# Designing a minibinder against a DUF302 domain

This site mixes oily surfaces with charged and hydrogen-bonding groups, spread over strands, helices and loops. A binder has to cover the former without stranding the latter away from water. The target is a DUF302 domain-containing protein from a Candidatus Woesearchaeota archaeon, and the binder has 76 residues.

Target sequence: MKNKDLLLKNVVNITHNEGGWTLTVIKKDGIQNFLIIPHLDTVEALTAKLQPDTNACLVVLNARKNLDVIAERWGELVNYPKLCVIFANPESSTDKRWIIFPHTHDKITERKTLKLGLESLFAMVEEVR

Starting binder: SIKEKLLEDIEEFVKEDGDEIDEFSKIDDDELEKILKKSKDPEDFYQNILKFLGSKNSSKIIESFYHFYKYNFLKQ

A model of the two together, with the target as the first chain:
């Protein structure tokens, strides 16, 4: 199986640890920033970097504490339409990641069932204990 | 370190599936509202998202929307 060429995805460059981002993918038509915080206590380190149109992805371990922080701070996170959150277990024997866009996910669900949706996704990837 | 393991995993994700984040960002609030209004059940919603994106695959992002949307149809 061939890995895709970075040029086939219109990627011009990839930078690390620049501008406070762990990783930035620079494309011909835009930028995607990544902030990797394995263990969340709060989301302020992320949200301090965000403008409404910032293309940003928060990457966290697939761990109960991180899920709880995301659920608790949901009302703040939904204000950033271009924000996504990746929960990952890089050592999982099966699926390694699940992804949400809080703004968009909030519009397709009711708040009373928000936690059910989050728990359903959390269970798809092996938990990091 | 665990942060380095996450970085390696994300770099692999970007190389293999990074297009999905870009394609999803094309759905703005107006387009989402249209999709929601015409969708009658979770499978219909899934197919309408696929049609809008022009995708032939069931990406993890579309699956994550399905996992949220389906609970709108639970009876309590």
């Amino acid at each position: 199986m061939k890995n895709k060429d970075l040029l086939l995805k219109n990627v011009v460059n990839i930078t690390h640890n620049e501008g406070g981002w762990t990783l930035t993918v620079i494309k011909k038509d835009g930028i995607q920033n990544f902030l990797i915080i394995p263990h969340l206590d709060t989301v302020e380190a992320l949200t301090a970097k965000l403008q409404p149109d910032t293309n940003a992805c928060l990457v966290v371990l697939n761990a109960r504490k991180n899920l709880d922080v995301i659920a608790e701070r949901w009302g703040e996170l939904v204000n950033y339409p271009k924000l996504c959150v990746i929960f990952a277990n890089p050592e999982s024997s099966t699926d390694k990641r699940w992804i949400i866009f809080p703004h968009t996910h909030d519009k397709i669900t009711e708040r009373k069932t928000l936690k059910l949706g989050l728990e359903s996704l959390f269970a798809m990837v092996e938990e990091v204990r | 370190s665990i942060k380095e393991k996450l970085l390696e995993d994300i770099e692999e994700f970007v190389k293999e599936d990074g297009d999905e984040i870009d394609e999803f960002s094309k759905i703005d609030d107006d387009e989402l509202e249209k999709i929601l209004k015409k969708s009658k059940d979770p499978e219909d919603f899934y197919q309408n998202i696929l049609k809008f994106l022009g995708s032939k695959n069931s990406s993890k992002i579309i699956e994550s929307f399905y996992h949220f949307y389906k609970y709108n149809f639970l009876k309590q």

All structures and binding effects here are computed, not measured. Mutations always refer to the binder.

## Trial 1: F68N/Y71F/N72Q

In binder helix 4, F68 sits among target W74, H105, I108, T109, L114, G117, L118 and L121. Y71 lies against target T113, L116, G117 and S120, and N72 hydrogen-bonds to the target's I108 backbone.

In our computational screen, the trio is predicted to weaken binding. N68 keeps only target L121, F71 has no lasting partner, and Q72 loses the hydrogen bond. Small, polar asparagine probably suits the largely nonpolar pocket poorly.

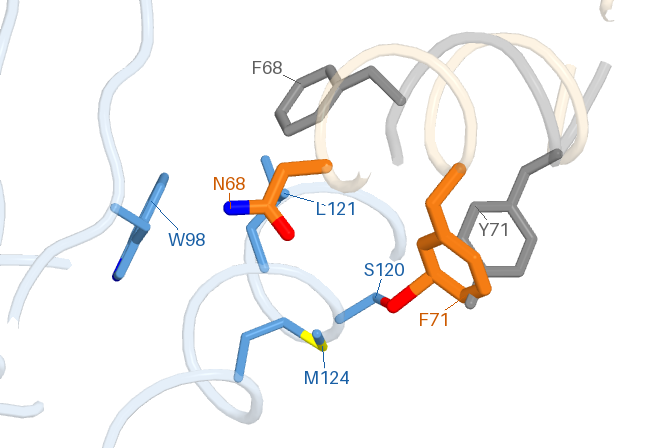
F68N and Y71F near target W98, S120, L121 and M124, with the old binder overlaid on the new pose (old side chains gray, new orange, target residues blue). The close-ups each come from a single predicted structure, whose polar contacts are dashed; the discussion ignores those that don't recur across predictions.

## Trial 2: K3E/K15D/F68I

In binder helix 1, K3 rests on target I36 and P38, while K15 grazes target K4. F68 fills its pocket.

Against the running best, still the starting design, this set likely loses on binding. E3 gives up target I36, D15 only brushes target D5, and I68 misses target W74 and L114. Hydrophobicity without the ring's reach may be insufficient.

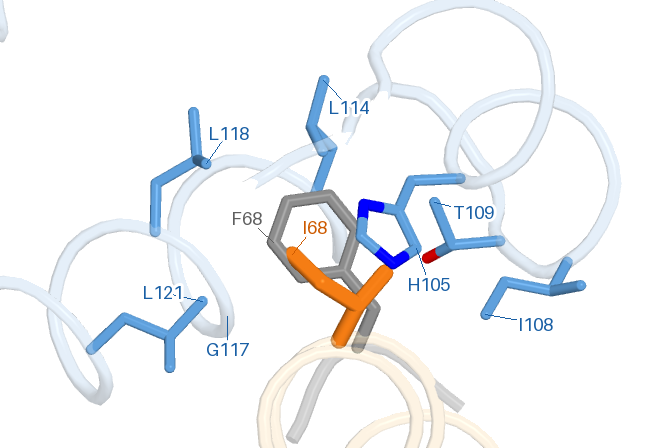
F68I among target H105, I108, T109, L114, G117, L118 and L121.

## Trial 3: D9Y/K15E

Binder D9 touches target P90 and forms a salt bridge with target R97. K15 lies at the interface's edge.

The pair yields a binder predicted to be about equivalent to the running best and is not kept. Y9 spreads over target A88, P90, K96 and R97, hydrogen-bonding to the arginine, while binder D17 takes over the salt bridge. E15 stays peripheral. The added contacts bring no evident net gain.

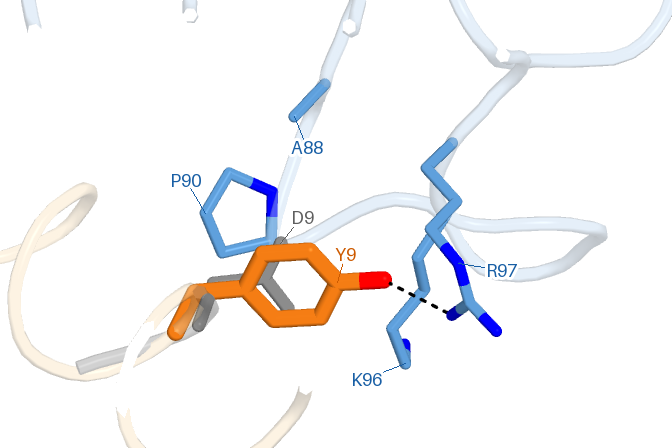
D9Y beside target A88, P90, K96 and R97.

## Trial 4: K3F/K60R

Binder K3 leans on target I36 and P38, and K60 pairs with target D95.

These mutations are predicted to leave binding about unchanged and are set aside. F3 keeps both neighbors and adds target T22, and R60 preserves the salt bridge. Both plausibly do the old residues' jobs.

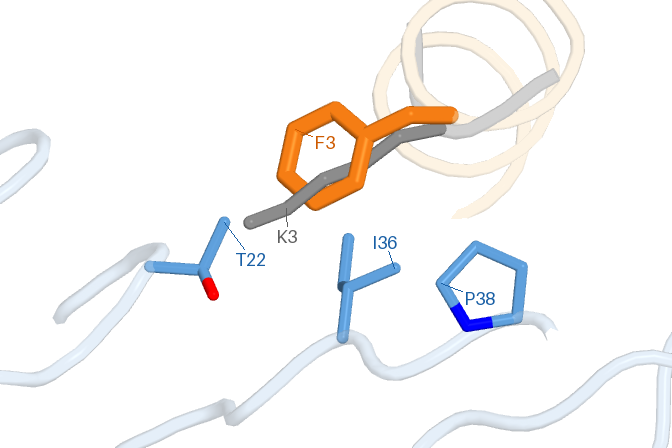
K3F beside target T22, I36 and P38.

## Trial 5: D9Y/I10V/K75H

Binder D9 pairs with target R97, I10 sits on target F34, V59 and I86, and K75 has no stable partner.

Against the running best, this combination likely wins on binding, and all three mutations carry forward. Y9 repeats its trial 3 contacts, V10 trades target I86 for I36, and H75 reaches target T113 and L116. Since D9Y was part of a tie earlier, valine's fit or histidine's added coverage may matter, but neither is tested alone.

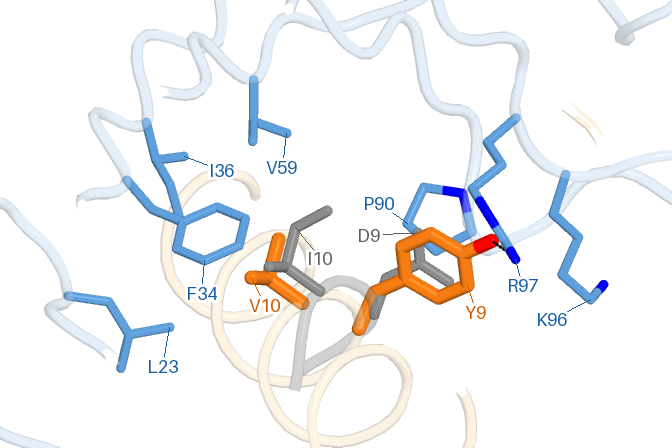
D9Y and I10V with target F34, I36, V59, P90, K96 and R97.

## Trial 6: E11L/F24V/Y69F

Binder E11 hydrogen-bonds to target H16, F24 touches target F101, and Y69 touches target I108.

The set yields a looser predicted binder. L11 meets target I14, H16 and L23 but cannot make the hydrogen bond, V24 offers target F101 less surface, and F69 scarcely reaches target I108. Any of these could contribute.

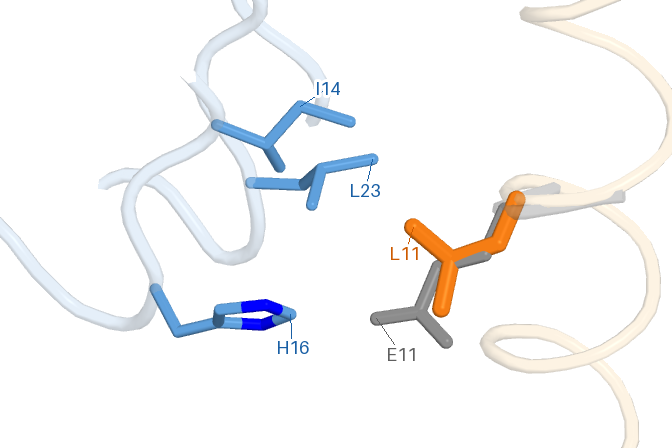
E11L beside target I14, H16 and L23.

## Trial 7: E20W/D22E/Y71E

Binder E20 and D22 form salt bridges with target R97 and K27, respectively. Y71 covers target L116 and S120.

Our screen predicts much weaker binding. W20 finds no lasting partner, and E22 keeps its bridge but lies near the like-charged target D29. E71 places a carboxylate against target L116, G117 and S120. A lost ion pair and poorly placed charges probably add up.

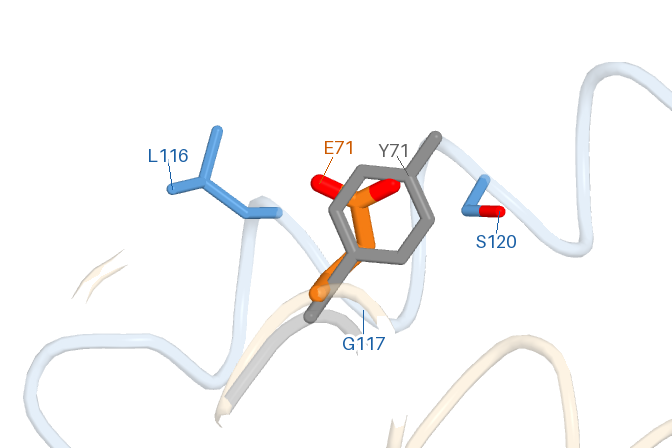
Y71E beside target L116, G117 and S120.

## Trial 8: K15R/F68R

Binder K15 makes no consistent contact, while F68 occupies the pocket between the target's helices.

Against the running best, the pair likely loses heavily on binding. R15 gains a backbone hydrogen bond with target K9. R68 hydrogen-bonds to target T109 but loses target W74, L114 and L118. One hydrogen bond seems poor compensation for putting a charge into a greasy pocket.

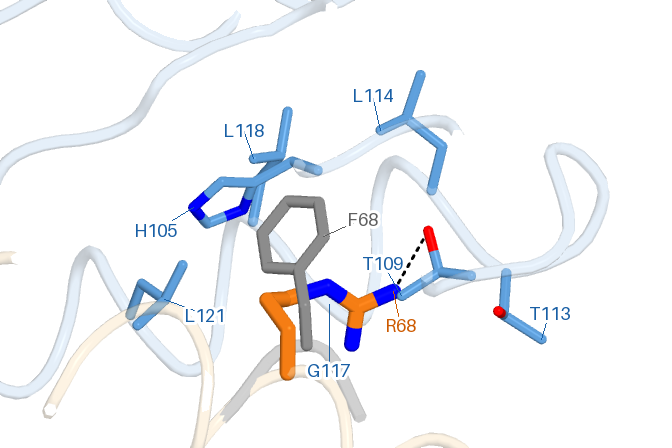
R68 from F68R among target H105, T109, L114, G117, L118 and L121.

## Trial 9: I61Y/Q76R

Binder I61 nestles against target I99 and F101, and the terminal Q76 brushes target E110.

These changes yield a binder expected to be looser. Y61 retains only target I99, and R76 finds no steady partner. The compact, branched isoleucine may fit here better than a long ring.

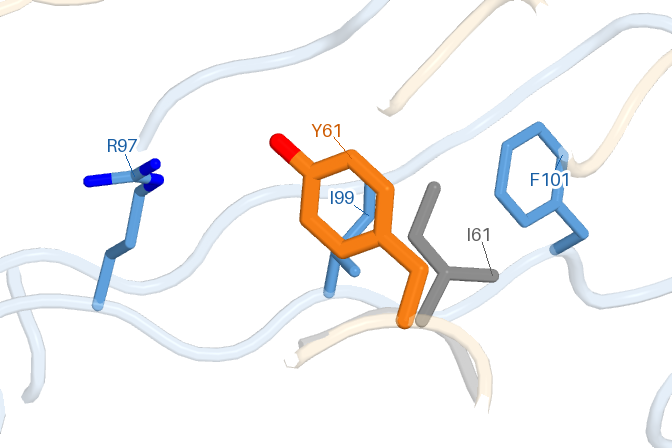
I61Y near target R97, I99 and F101.

## Trial 10: K60I/F65Y

Binder K60 bridges to target D95 and lies along target R97 and I99. F65 rests on target T104, H105 and I108.

In our screen, the pair is predicted to strengthen binding, and both mutations join the running best. I60 gives up the salt bridge but stays on target R97 and I99. Y65 keeps the old ring's contacts, adds target F101 and hydrogen-bonds to target T104. Nonpolar packing at 60 and a satisfied hydroxyl at 65 could each help.

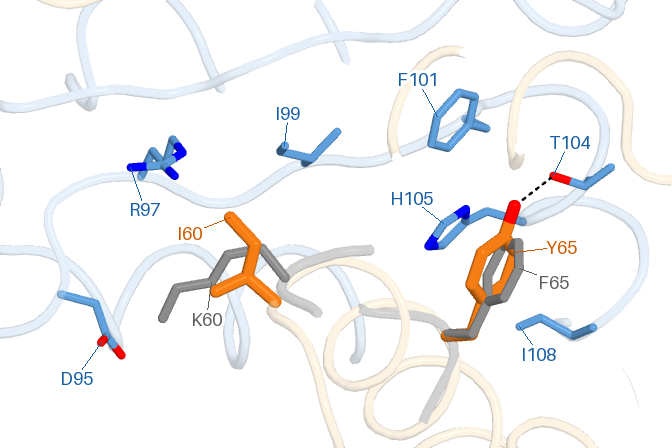
F65Y and K60I with target D95, R97, I99, F101, T104, H105 and I108.

## Trial 11: F68I/Y71N/N72Y

Binder F68 fills its pocket, and Y71 covers target L116 and S120. N72 now hydrogen-bonds to target T113 and the E110 backbone.

Against the running best, the trio likely loses by a wide margin. I68 again misses target W74 and L114, and now also G117 and L118. N71 hydrogen-bonds to target S120 but leaves L116, and Y72 loses both hydrogen bonds. Helix 4 appears to lose packing and polar anchoring together.

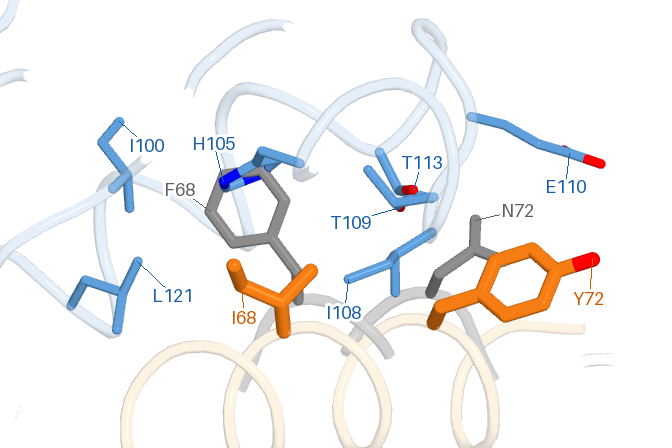
F68I and N72Y with target H105, I108, T109, E110, T113 and L121.

## Trial 12: K3I/L32N/K56E

Binder K3 touches target I36 and P38. L32, in helix 2, sits against target T104, K107 and I108, while loop residue K56 has no regular partner.

The set yields a far looser predicted binder. I3 keeps only target P38, E56 remains unengaged, and N32 merely grazes leucine's three neighbors. Losing that hydrophobic cover is a plausible main cause.

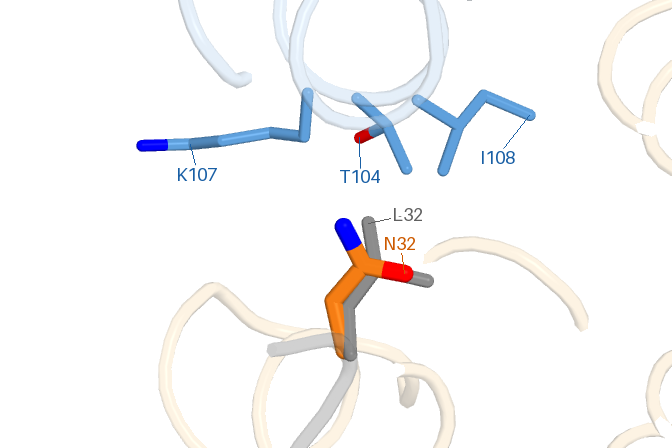
L32N beside target T104, K107 and I108.

## Trial 13: I21M/Y69F/Y71M

Binder I21 contacts target I99 and F101, Y69 skims target I108, and Y71 lies on target L116 and S120.

Our screen predicts weaker binding. M21 shifts to target F34 and C57, F69 meets target I108, and M71 keeps tyrosine's neighbors and adds target G117. Binder G18, D19 and D22 each lose a polar link, perhaps because the end of helix 1 shifts.

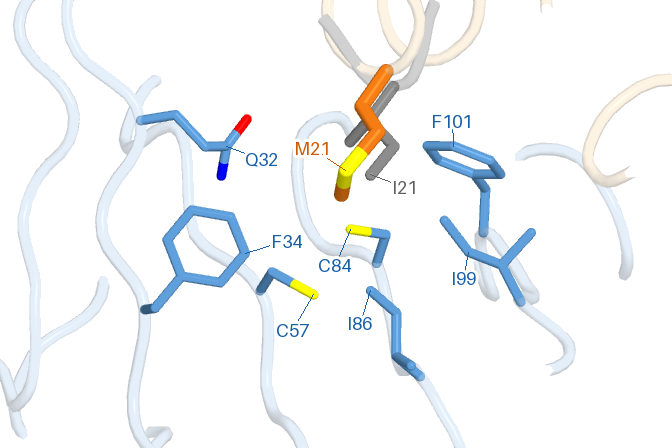
I21M among target F34, C57, I99 and F101.

## Trial 14: D29Q/S64Y

Binder D29 hydrogen-bonds to target H103 and touches K107. S64 hydrogen-bonds to target H105 and the I99 backbone.

Against the running best, this pair likely loses substantially. Q29 moves its hydrogen bond to target T104. Y64 keeps the bond to target H105 but loses the one to the backbone. Tyrosine may be too bulky for a spot where serine reaches both.

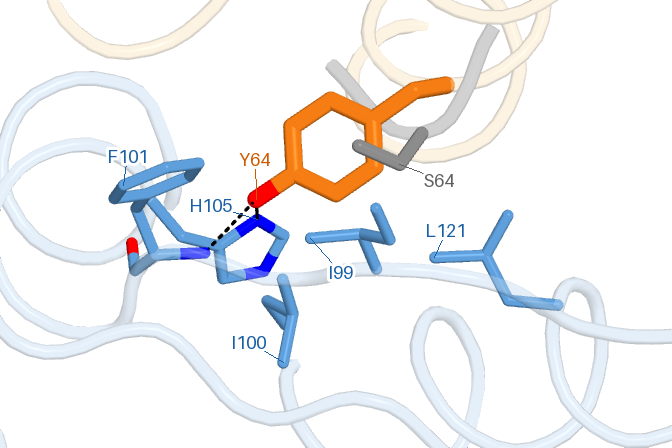
S64Y near target I99, I100, F101, H105 and L121.

## Trial 15: K3P/H67E

Binder K3 lies on target I36 and P38. H67 hydrogen-bonds to target S120 and touches target L121 and M124.

The pair yields a binder modelled as looser. P3 loses target I36, and E67 keeps the hydrogen bond but loses target M124. A carboxylate probably covers this oily edge less well than histidine's ring, and proline may disturb the helix start.

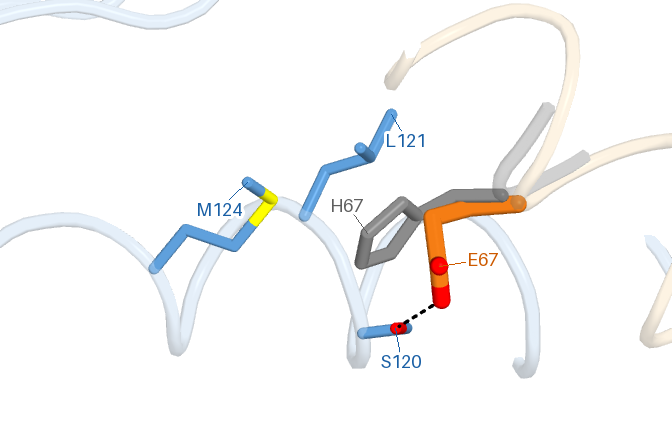
H67E beside target S120, L121 and M124.

## Trial 16: K3A/F24W/F65-site mutation Y65T

Binder K3 contacts target I36 and P38, and F24 meets target F101. Y65 spans target F101, T104, H105 and I108, hydrogen-bonding to T104.

The combination is predicted to weaken binding. A3 hardly reaches target P38, while W24 adds target T104. T65 hydrogen-bonds to target H105 but leaves F101 and T104. The two smaller side chains likely surrender more than tryptophan recovers.

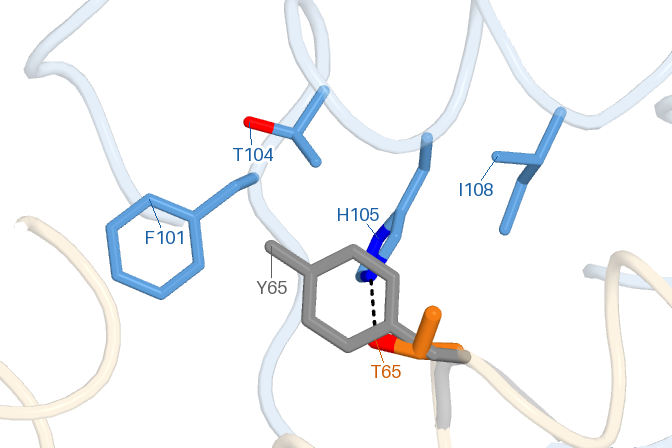
Y65T near target F101, T104, H105 and I108.

## The best design

The best design comes from trial 10 and carries D9Y/I10V/K60I/F65Y/K75H. Its interface is confidently modelled, and it is predicted to bind far better than the start.

Final binder: SIKEKLLEYVEEFVKEDGDEIDEFSKIDDDELEKILKKSKDPEDFYQNILKFLGSKNSSIIIESYYHFYKYNFLHQ

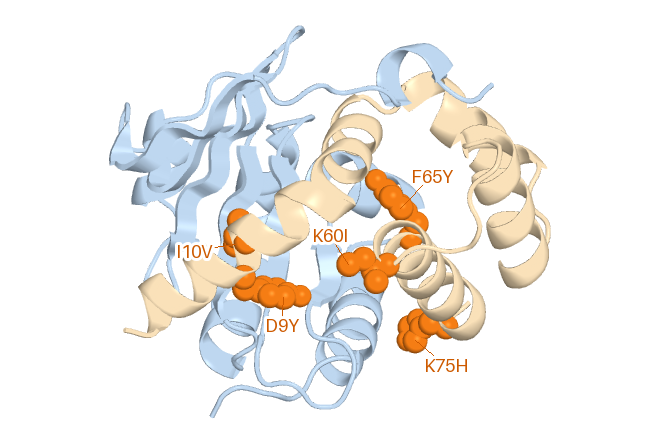
The final complex, with the target pale blue, the binder pale orange and side chains that differ from the start as orange spheres.

## What this target wants

Because mutations came in groups, preferences at single positions are inferences. The predictions most consistently favor phenylalanine at binder position 68, reaching target W74, L114 and L118. Around it, they favor rings at 65, 67, 71 and 75, a small hydrogen-bonding serine at 64 and asparagine at 72. Aliphatic side chains suit binder positions 32, 60 and 61, where they cover target I108, I99 and F101.

Along binder helix 1, the favored design lays L6, L7, V10, F13, V14 and I21 across the target's nonpolar strands and neighboring loops, with Y9 against target R97. Binder carboxylates at 11, 17, 19, 22 and 29 meet target histidines and basic residues, and position 3 appears to prefer a side chain that reaches target I36.

The predictions disfavor smaller or charged residues at binder position 68, acids at 67 and 71, bulky rings at 61, 64 and 72, and short polar replacements at 32 and 65.